The target is a plasmid stabilization protein from Alphaproteobacteria.

Target sequence: MTYTVIFSFEARMDLADLFDYLAEKAGEDFAQAYIRKIIDHCHRFDMFPRRGTLRDDIEPGLRLVGYRRRATIAFRVEEHTVTIARILYGGKSLGGPDDAEEDDDLL

Starting nanobody binder, numbered sequentially along the chain: QVQLVESGGGLVQPGRSLRLSCAASGYTYFFFLMAWYRQAPGKQRELVASIFGKDQTYYADSVKGRFTISRDNGKNTVYLQMNSLKPEDTAVYYCNVNRNRYWGQGTQVTVSS

Modelled complex:
């Protein structure tokens, strides 16, 4: 069974904001490549989408999965649809001192 | 550097149609969110329609059912088909890419008897 992957309005805005952030921090070429890749990654949820950590404590049915250690994809799986709810980026890593180089770790 | 060029605006009678086009030139970007905004004199610019990726669309309630946004897959061109035009649709229409990044110069649409 193949699911239809859609991006919520909020997730589309998150991606635009992330583009702006990455373009400022690392240049537009990097930002373009990153956004293209994370969007492509989300579209692969069309098969076997029940992955990541279920976080019913935040919202019923919400799932979280990491992307390249810096981003979190929040999504829900329904009968025929995967809805990308949010794309969250940044902040300090939970990995401790080895993540202290914030610019390098964030990119 | 990205440049957005709108075309297709003009003066038309109520009930008629117009088709706006926006072509990007210059450096090639991945354009993942393309949109049309409009601004009437003395009013704030408002989102009219957007298309995310290939075909995930959004429409303001005031235009839903009358306007259709589309894009050429593999090209950096976005379109707005405007049917059943009303005087309230009179505005400068702006092409936008990636929300906060790239704006066109605008094209005037005037709907008047």
């Amino acid at each position: 069974m193949t699911y239809t992957v859609i991006f919520s309005f909020e997730a589309r805005m998150d991606l635009a904001d992330l583009f702006d952030y990455l373009a400022e921090k690392a240049g537009e070429d990097f930002a373009q490549a990153y956004i293209r890749k994370i969007i492509d990654h989300c579209h692969r949820f069309d098969m076997f989408p029940r992955r990541g950590t279920l976080r019913d404590d935040i919202e019923p049915g919400l799932r979280l999965v990491g992307y390249r250690r810096r981003a979190t994809i929040a999504f829900r799986v329904e009968e025929h649809t995967v809805t990308i709810a949010r794309i969250l980026y940044g902040g300090k890593s939970l990995g401790g001192p080895d993540d202290a180089e914030e610019d390098d770790d964030l990119l | 550097q990205v440049q957005l060029v709108e075309s297709g605006g003009g003066l038309v009678q109520p009930g008629r149609s117009l088709r706006l086009s926006c072509a990007a030139s210059g450096y090639t970007y991945f354009f993942f969110l393309m949109a049309w905004y409009r601004q009437a004199p003395g009013k704030q610019r408002e989102l009219v329609a957007s298309i995310f990726g290939k075909d995930q669309t959004y429409y303001a309630d005031s235009v839903k059912g009358r306007f259709t946004i589309s894009r050429d897959n593999g090209k950096n061109t976005v379109y707005l088909q405007m049917n059943s035009l009303k005087p309230e649709d009179t505005a400068v229409y702006y092409c936008n890419v990636n929300r906060n990044r790239y704006w066109g110069q605008g094209t005037q649409v005037t709907v008047s008897s």

All structures and binding outcomes here are computed predictions, not measurements.

## Mutant 1: p.Phe30Trp

Swap in p.Phe30Trp and the nanobody ends up a weaker predicted binder than its parent, the starting design. In the binder's CDR1 loop, Phe30 lies against target Gln32, Ile35, Arg36 and Ile39, with a backbone hydrogen bond to Gln32. Tryptophan keeps only the Arg36 and Ile39 contacts, and binder Gln56 loses a hydrogen bond to target Val5. The larger ring probably fits less well, and the parent stays.

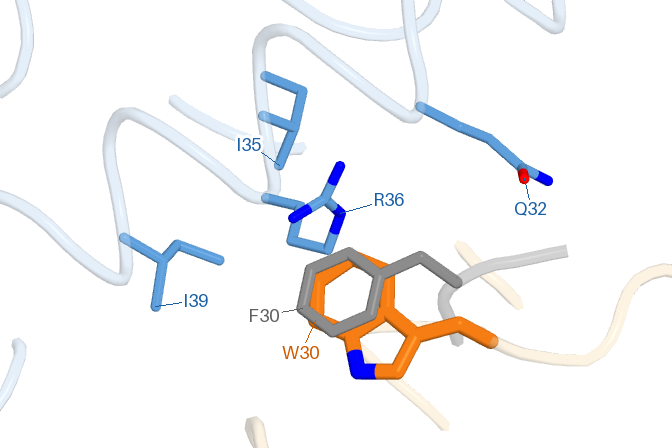
The p.Phe30Trp swap, with the old side chain gray, the new one orange, and target Gln32, Ile35, Arg36 and Ile39 blue. Here and below, any dashes link polar atoms that lie close in one sampled model; the text follows the consensus of the predictions, so the two can differ.

## Mutant 2: p.Gln56Ser

If the binder undergoes p.Gln56Ser, its complex with the target is expected to form less readily. Gln56, in CDR2, rests on target Ile6 and hydrogen-bonds to the backbone of Val5 and Phe7. Serine only grazes target Arg12 and seems too short to reach that strand. The swap is dropped.

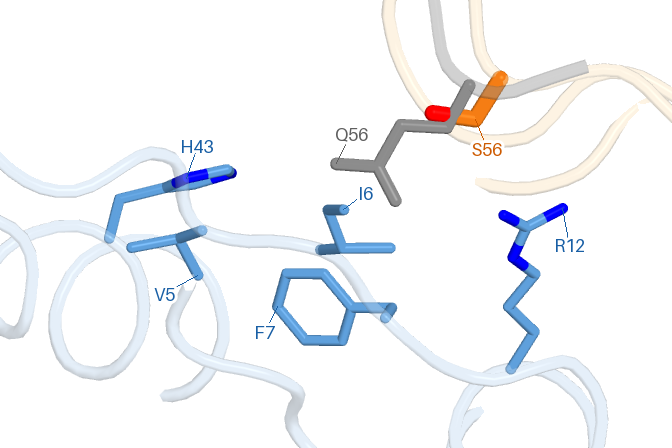
The p.Gln56Ser swap beside target Val5, Ile6, Phe7, Arg12 and His43.

## Mutant 3: p.Asn100Glu

According to the structural model, p.Asn100Glu leaves binding essentially unaffected. Asn100, in CDR3, only brushes target Asp20, and glutamate finds no lasting partner. Binder Arg101 stops packing against Asp20, apparently at little cost. The parent is retained.

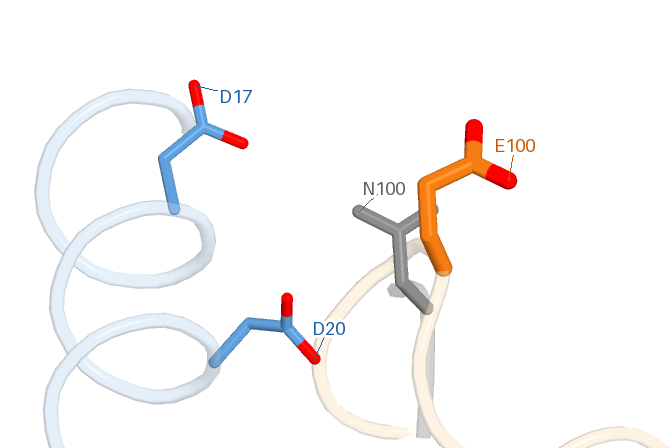
The p.Asn100Glu swap beside target Asp17 and Asp20.

## Mutant 4: p.Leu33Asp

With p.Leu33Asp, binding drops sharply, per the model. Leu33, in CDR1, lightly touches target Arg12 and Met13. Aspartate gains a salt bridge to Arg12, but binder Phe30 loses target Ile35 and Ile39, and binder Gln56 loses its bond to target Val5. The new charge pair may come at the price of disturbed hydrophobic packing nearby. Leucine stays.

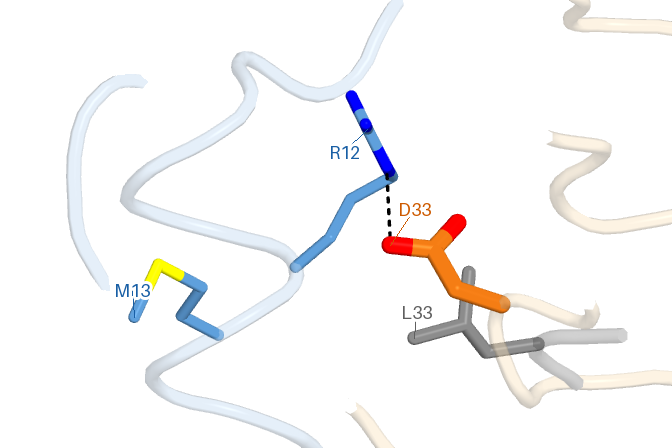
The p.Leu33Asp swap beside target Arg12 and Met13.

## Mutant 5: p.Phe32Tyr

Compared with the parent, p.Phe32Tyr produces much looser predicted binding. Phe32, in CDR1, nestles among the target's helical residues Leu15, Ala16, Phe19, Ile35 and Ile39. Tyrosine loses Leu15 and Ala16, while binder Phe30, Gln56 and Arg101 each shed a contact. Burying a hydroxyl without a hydrogen-bond partner is costly, which likely explains why one extra oxygen matters so much in this nonpolar patch. The swap is discarded.

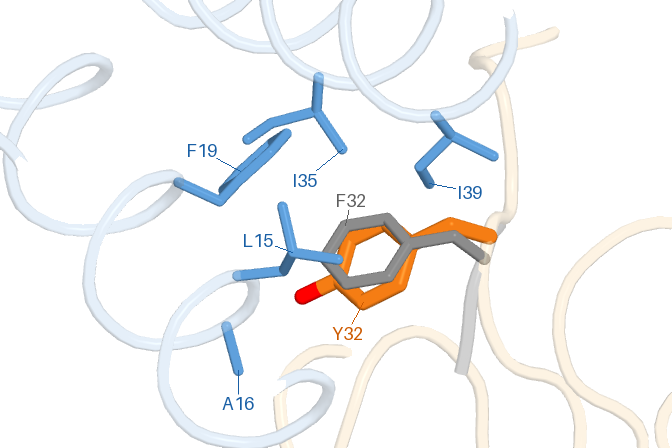
The p.Phe32Tyr swap beside target Leu15, Ala16, Phe19, Ile35 and Ile39.

## Mutant 6: p.Arg101Ile

Swap in p.Arg101Ile and the modelled binder ends up weaker. Arg101, in CDR3, leans on target Phe19 and Asp20 and forms salt bridges with Asp20 and Glu28. Isoleucine, shorter and uncharged, holds none of these, and a new backbone hydrogen bond between binder Gln56 and target Arg12 does not compensate. This acidic surface appears to suit a long, positive side chain, and arginine stays.

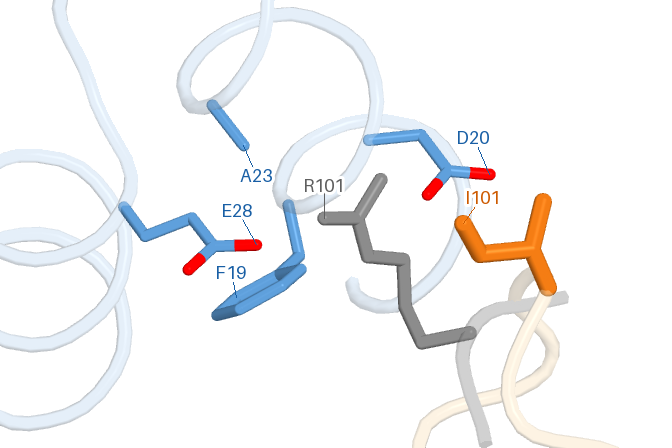
The p.Arg101Ile swap beside target Phe19, Asp20, Ala23 and Glu28.

## Mutant 7: p.Tyr102Thr

If the binder undergoes p.Tyr102Thr, the complex is predicted to form far less readily. Tyr102, in CDR3, hydrogen-bonds to target Glu28, whereas threonine makes no stable contact. Binder Arg101 also stops packing against target Phe19 and Asp20, and binder Gln56 trades its bond to target Val5 for contact with Phe7. Tyrosine may both reach the target and brace its own loop. The parent stands.

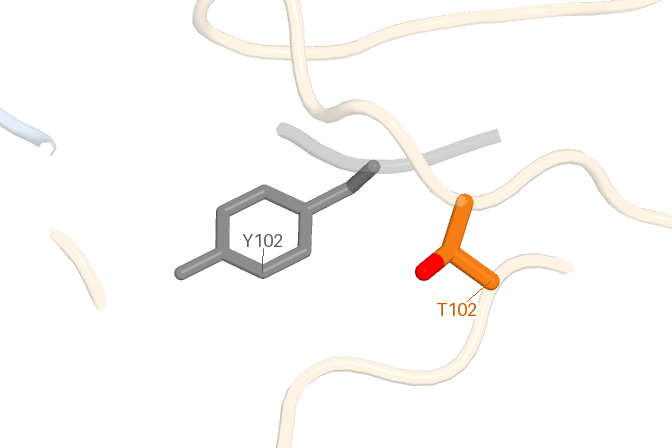
The p.Tyr102Thr swap, with the parent laid onto the mutant's pose.

## Mutant 8: p.Gln56Met

According to the structural model, p.Gln56Met increases binding. Methionine gives up glutamine's hydrogen bonds to the target backbone at Val5 and Phe7, keeps the Ile6 contact and adds packing against Phe7. A flexible, nonpolar chain plausibly covers this strand well while costing less to strip of water than an amide. This mutant becomes the parent.

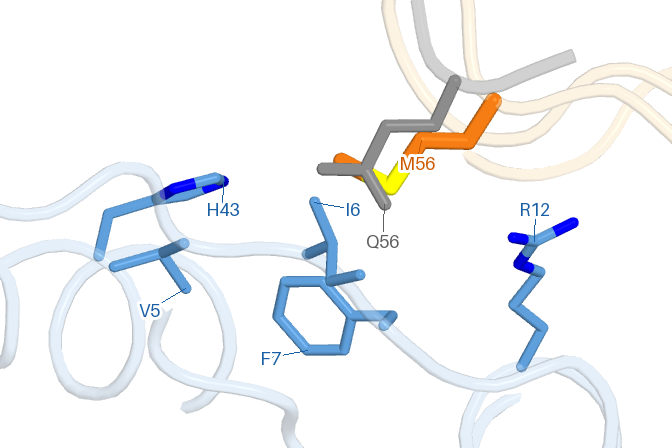
The p.Gln56Met swap beside target Val5, Ile6, Phe7, Arg12 and His43.

## Mutant 9: p.Tyr29Ser

With p.Tyr29Ser, binding holds roughly steady, per the model. In the parent, CDR1's Tyr29 hydrogen-bonds to target Glu28 and lies against Glu28 and Gln32. Serine loses all of this, so the contacts alone do not explain the result. The parent keeps its tyrosine.

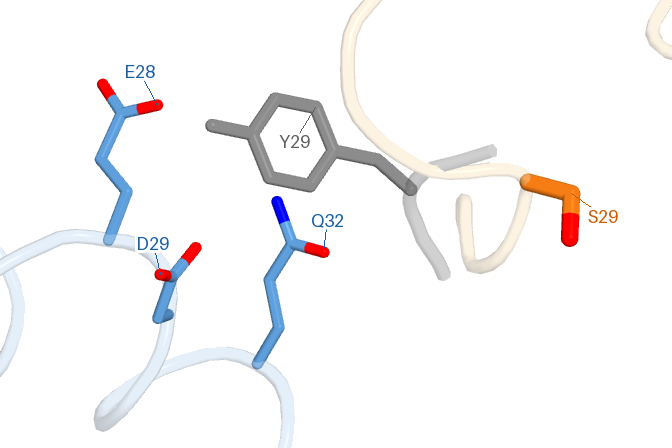
The p.Tyr29Ser swap beside target Glu28, Asp29 and Gln32.

## Mutant 10: p.Gly53Leu

Compared with the parent, p.Gly53Leu produces tighter predicted binding. Gly53, in CDR2, has no side chain and no persistent contact. Leucine reaches target Ile39, probably extending the hydrophobic cluster that binder Phe30, Phe32 and Phe52 form around that residue. The swap joins Met56 in the new parent.

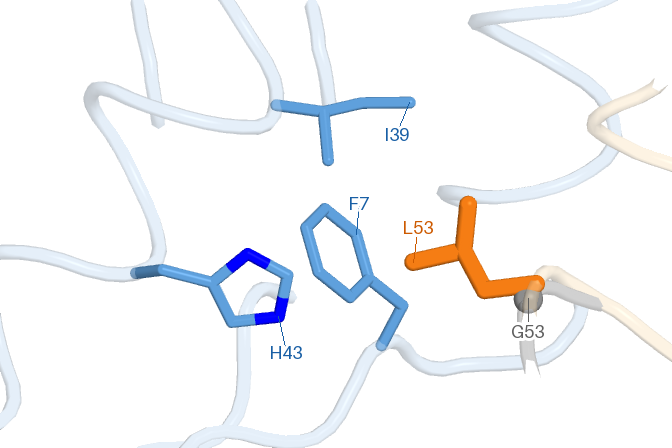
The p.Gly53Leu swap beside target Phe7, Ile39 and His43.

## Mutant 11: p.Phe52Gly

Swap in p.Phe52Gly and the nanobody ends up a far weaker predicted binder. Phe52, in CDR2, spans target Phe7, Arg12, Leu15 and Ile39. With glycine, the binder cannot be placed reliably on the target, so its new contacts are unknown. The ring likely acts as an anchor across strand and helices, and it is kept.

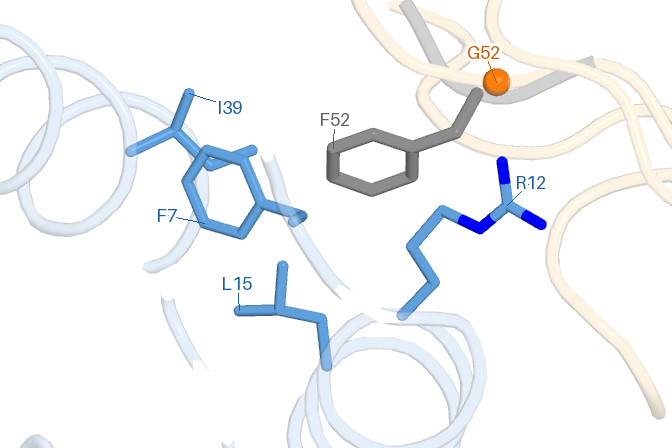
The p.Phe52Gly swap beside target Phe7, Arg12, Leu15 and Ile39.

## Mutant 12: p.Tyr102Asp

If the binder undergoes p.Tyr102Asp, the complex is expected to form less readily. Tyrosine's hydrogen bond to target Glu28 goes unreplaced, and binder Arg101 loses both its contact with target Phe19 and its salt bridge to Glu28. As with threonine, removing the ring seems to unsettle the neighbor, and a negative charge may be unwelcome near Glu28. The parent is unchanged.

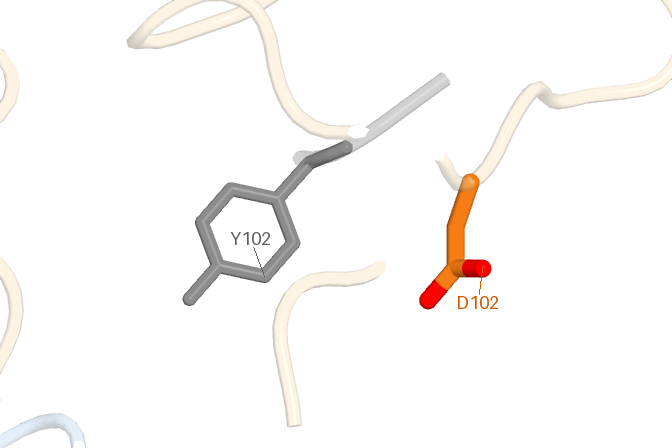
The p.Tyr102Asp swap, with the parent laid onto the mutant's pose.

## Mutant 13: p.Asn100Arg

According to the structural model, p.Asn100Arg leaves binding about the same. In the current parent, Asn100 hydrogen-bonds to target Asp20. Arginine instead forms a salt bridge with target Asp17, while binder Tyr102 gains contact with target Phe19. Exchanging one polar interaction for another looks like an even trade, and asparagine stays.

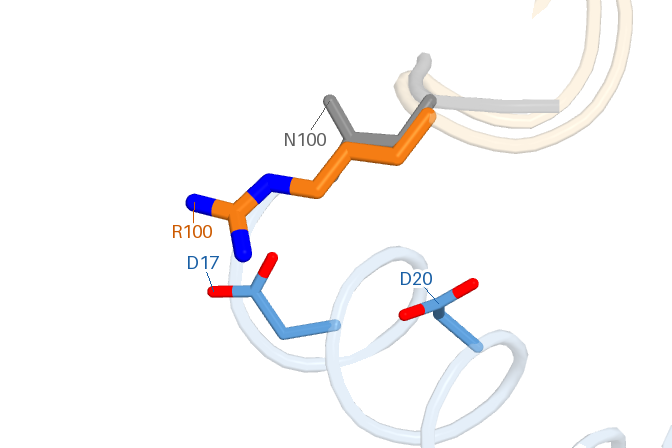
The p.Asn100Arg swap beside target Asp17 and Asp20.

## Mutant 14: p.Arg99Gly

With p.Arg99Gly, binding rises, per the model. Arg99, in CDR3, rests on target Met13 and Ala16 and pairs with Asp17, whereas glycine merely skims Ala16, Phe19 and Asp20. The neighbors adjust, however: binder Asn100 gains a backbone hydrogen bond to target Asp20, and binder Arg101 reaches target Ala23 while losing its Asp20 salt bridge. Glycine's small size and backbone freedom may let the loop settle more comfortably. This mutant becomes the parent.

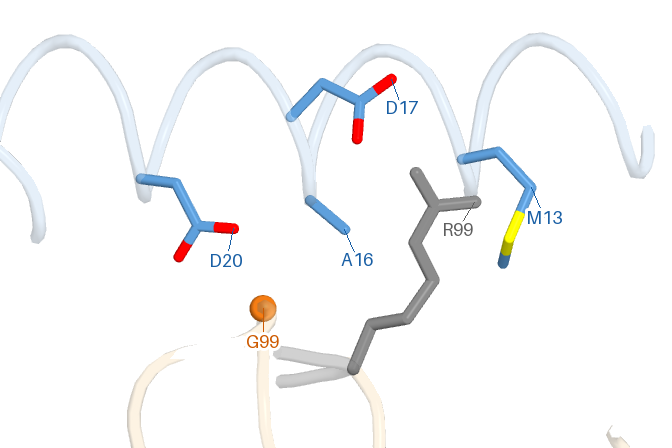
The p.Arg99Gly swap beside target Met13, Ala16, Asp17 and Asp20.

## Mutant 15: p.Tyr102Ala

Compared with the parent, p.Tyr102Ala produces looser predicted binding. Tyr102 now sits against target Phe19 and Glu28 as well as hydrogen-bonding to Glu28, and alanine holds neither residue. No other contacts are lost, which suggests that the tyrosine's own interactions matter. The swap is dropped.

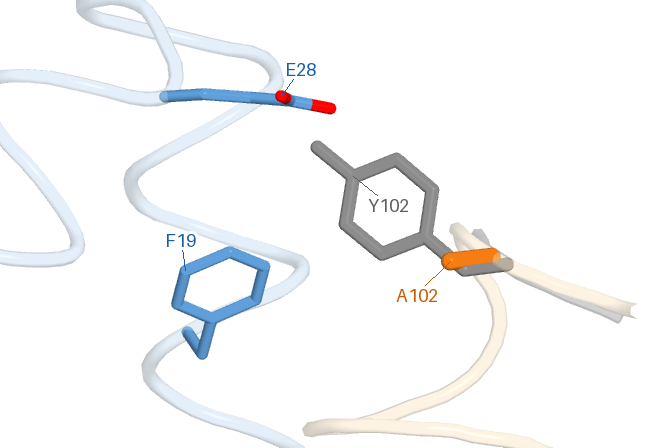
The p.Tyr102Ala swap beside target Phe19 and Glu28.

## Mutant 16: p.Met56Phe

Swap in p.Met56Phe and the modelled binder ends up weaker. Methionine covers target Ile6 and Phe7, but phenylalanine meets only Ile6. Being hydrophobic appears insufficient here, perhaps because a rigid ring cannot follow the strand as a flexible chain can. Methionine stays.

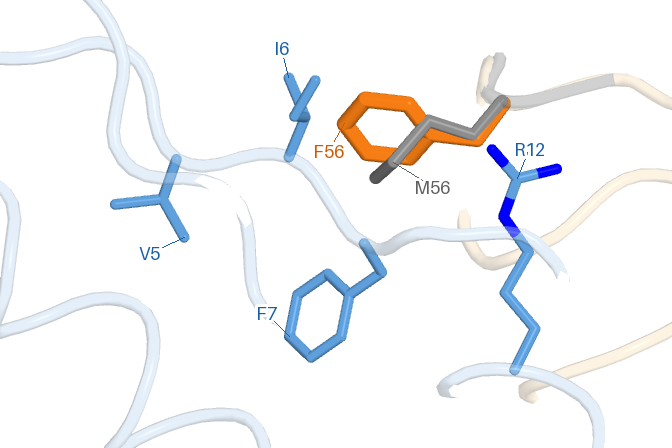
The p.Met56Phe swap beside target Val5, Ile6, Phe7 and Arg12.

## Mutant 17: p.Met56Glu

If the binder undergoes p.Met56Glu, the complex is predicted to form about as readily. Glutamate keeps the contact with target Ile6, replaces packing against Phe7 with a hydrogen bond to its backbone, and adds a salt bridge to target Arg12. That charge pair may explain why glutamate matches methionine when the similarly shaped glutamine does not. The parent keeps Met56.

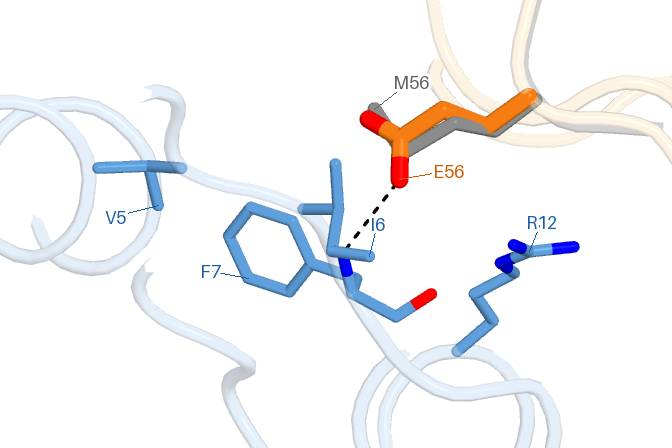
The p.Met56Glu swap beside target Val5, Ile6, Phe7 and Arg12.

## The resulting design

The best design carries p.Gly53Leu, p.Gln56Met and p.Arg99Gly. Its predicted binding is far better than the starting nanobody's, and its interface is modelled with confidence.

Final sequence: QVQLVESGGGLVQPGRSLRLSCAASGYTYFFFLMAWYRQAPGKQRELVASIFLKDMTYYADSVKGRFTISRDNGKNTVYLQMNSLKPEDTAVYYCNVNGNRYWGQGTQVTVSS

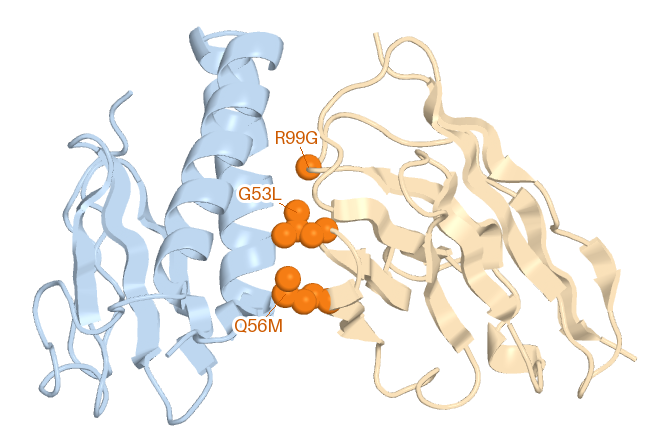
The whole final complex, with the target pale blue, the binder pale orange and the side chains that differ from the start as orange spheres.

## What this target wants from a binder

The predictions favor a hydrophobic core in which binder Phe30, Phe32 and Phe52 cover the target patch around Leu15, Ile35 and Ile39, with Leu53 extending the cover. At binder position 56 they favor a long, flexible side chain along the target strand, either methionine or glutamate.

In CDR3, they favor Arg101 for its reach and positive charge and Tyr102 for its ring and hydroxyl, both facing target Phe19 and Glu28, along with glycine over arginine at 99. Binder positions 29 and 100 tolerate the swaps tried.

The costliest predicted changes to the binder are removing the ring at 52, adding a hydroxyl at 32, and placing aspartate at 33 or threonine at 102. Also disfavored are tryptophan at 30, serine or phenylalanine at 56, isoleucine at 101, and aspartate or alanine at 102.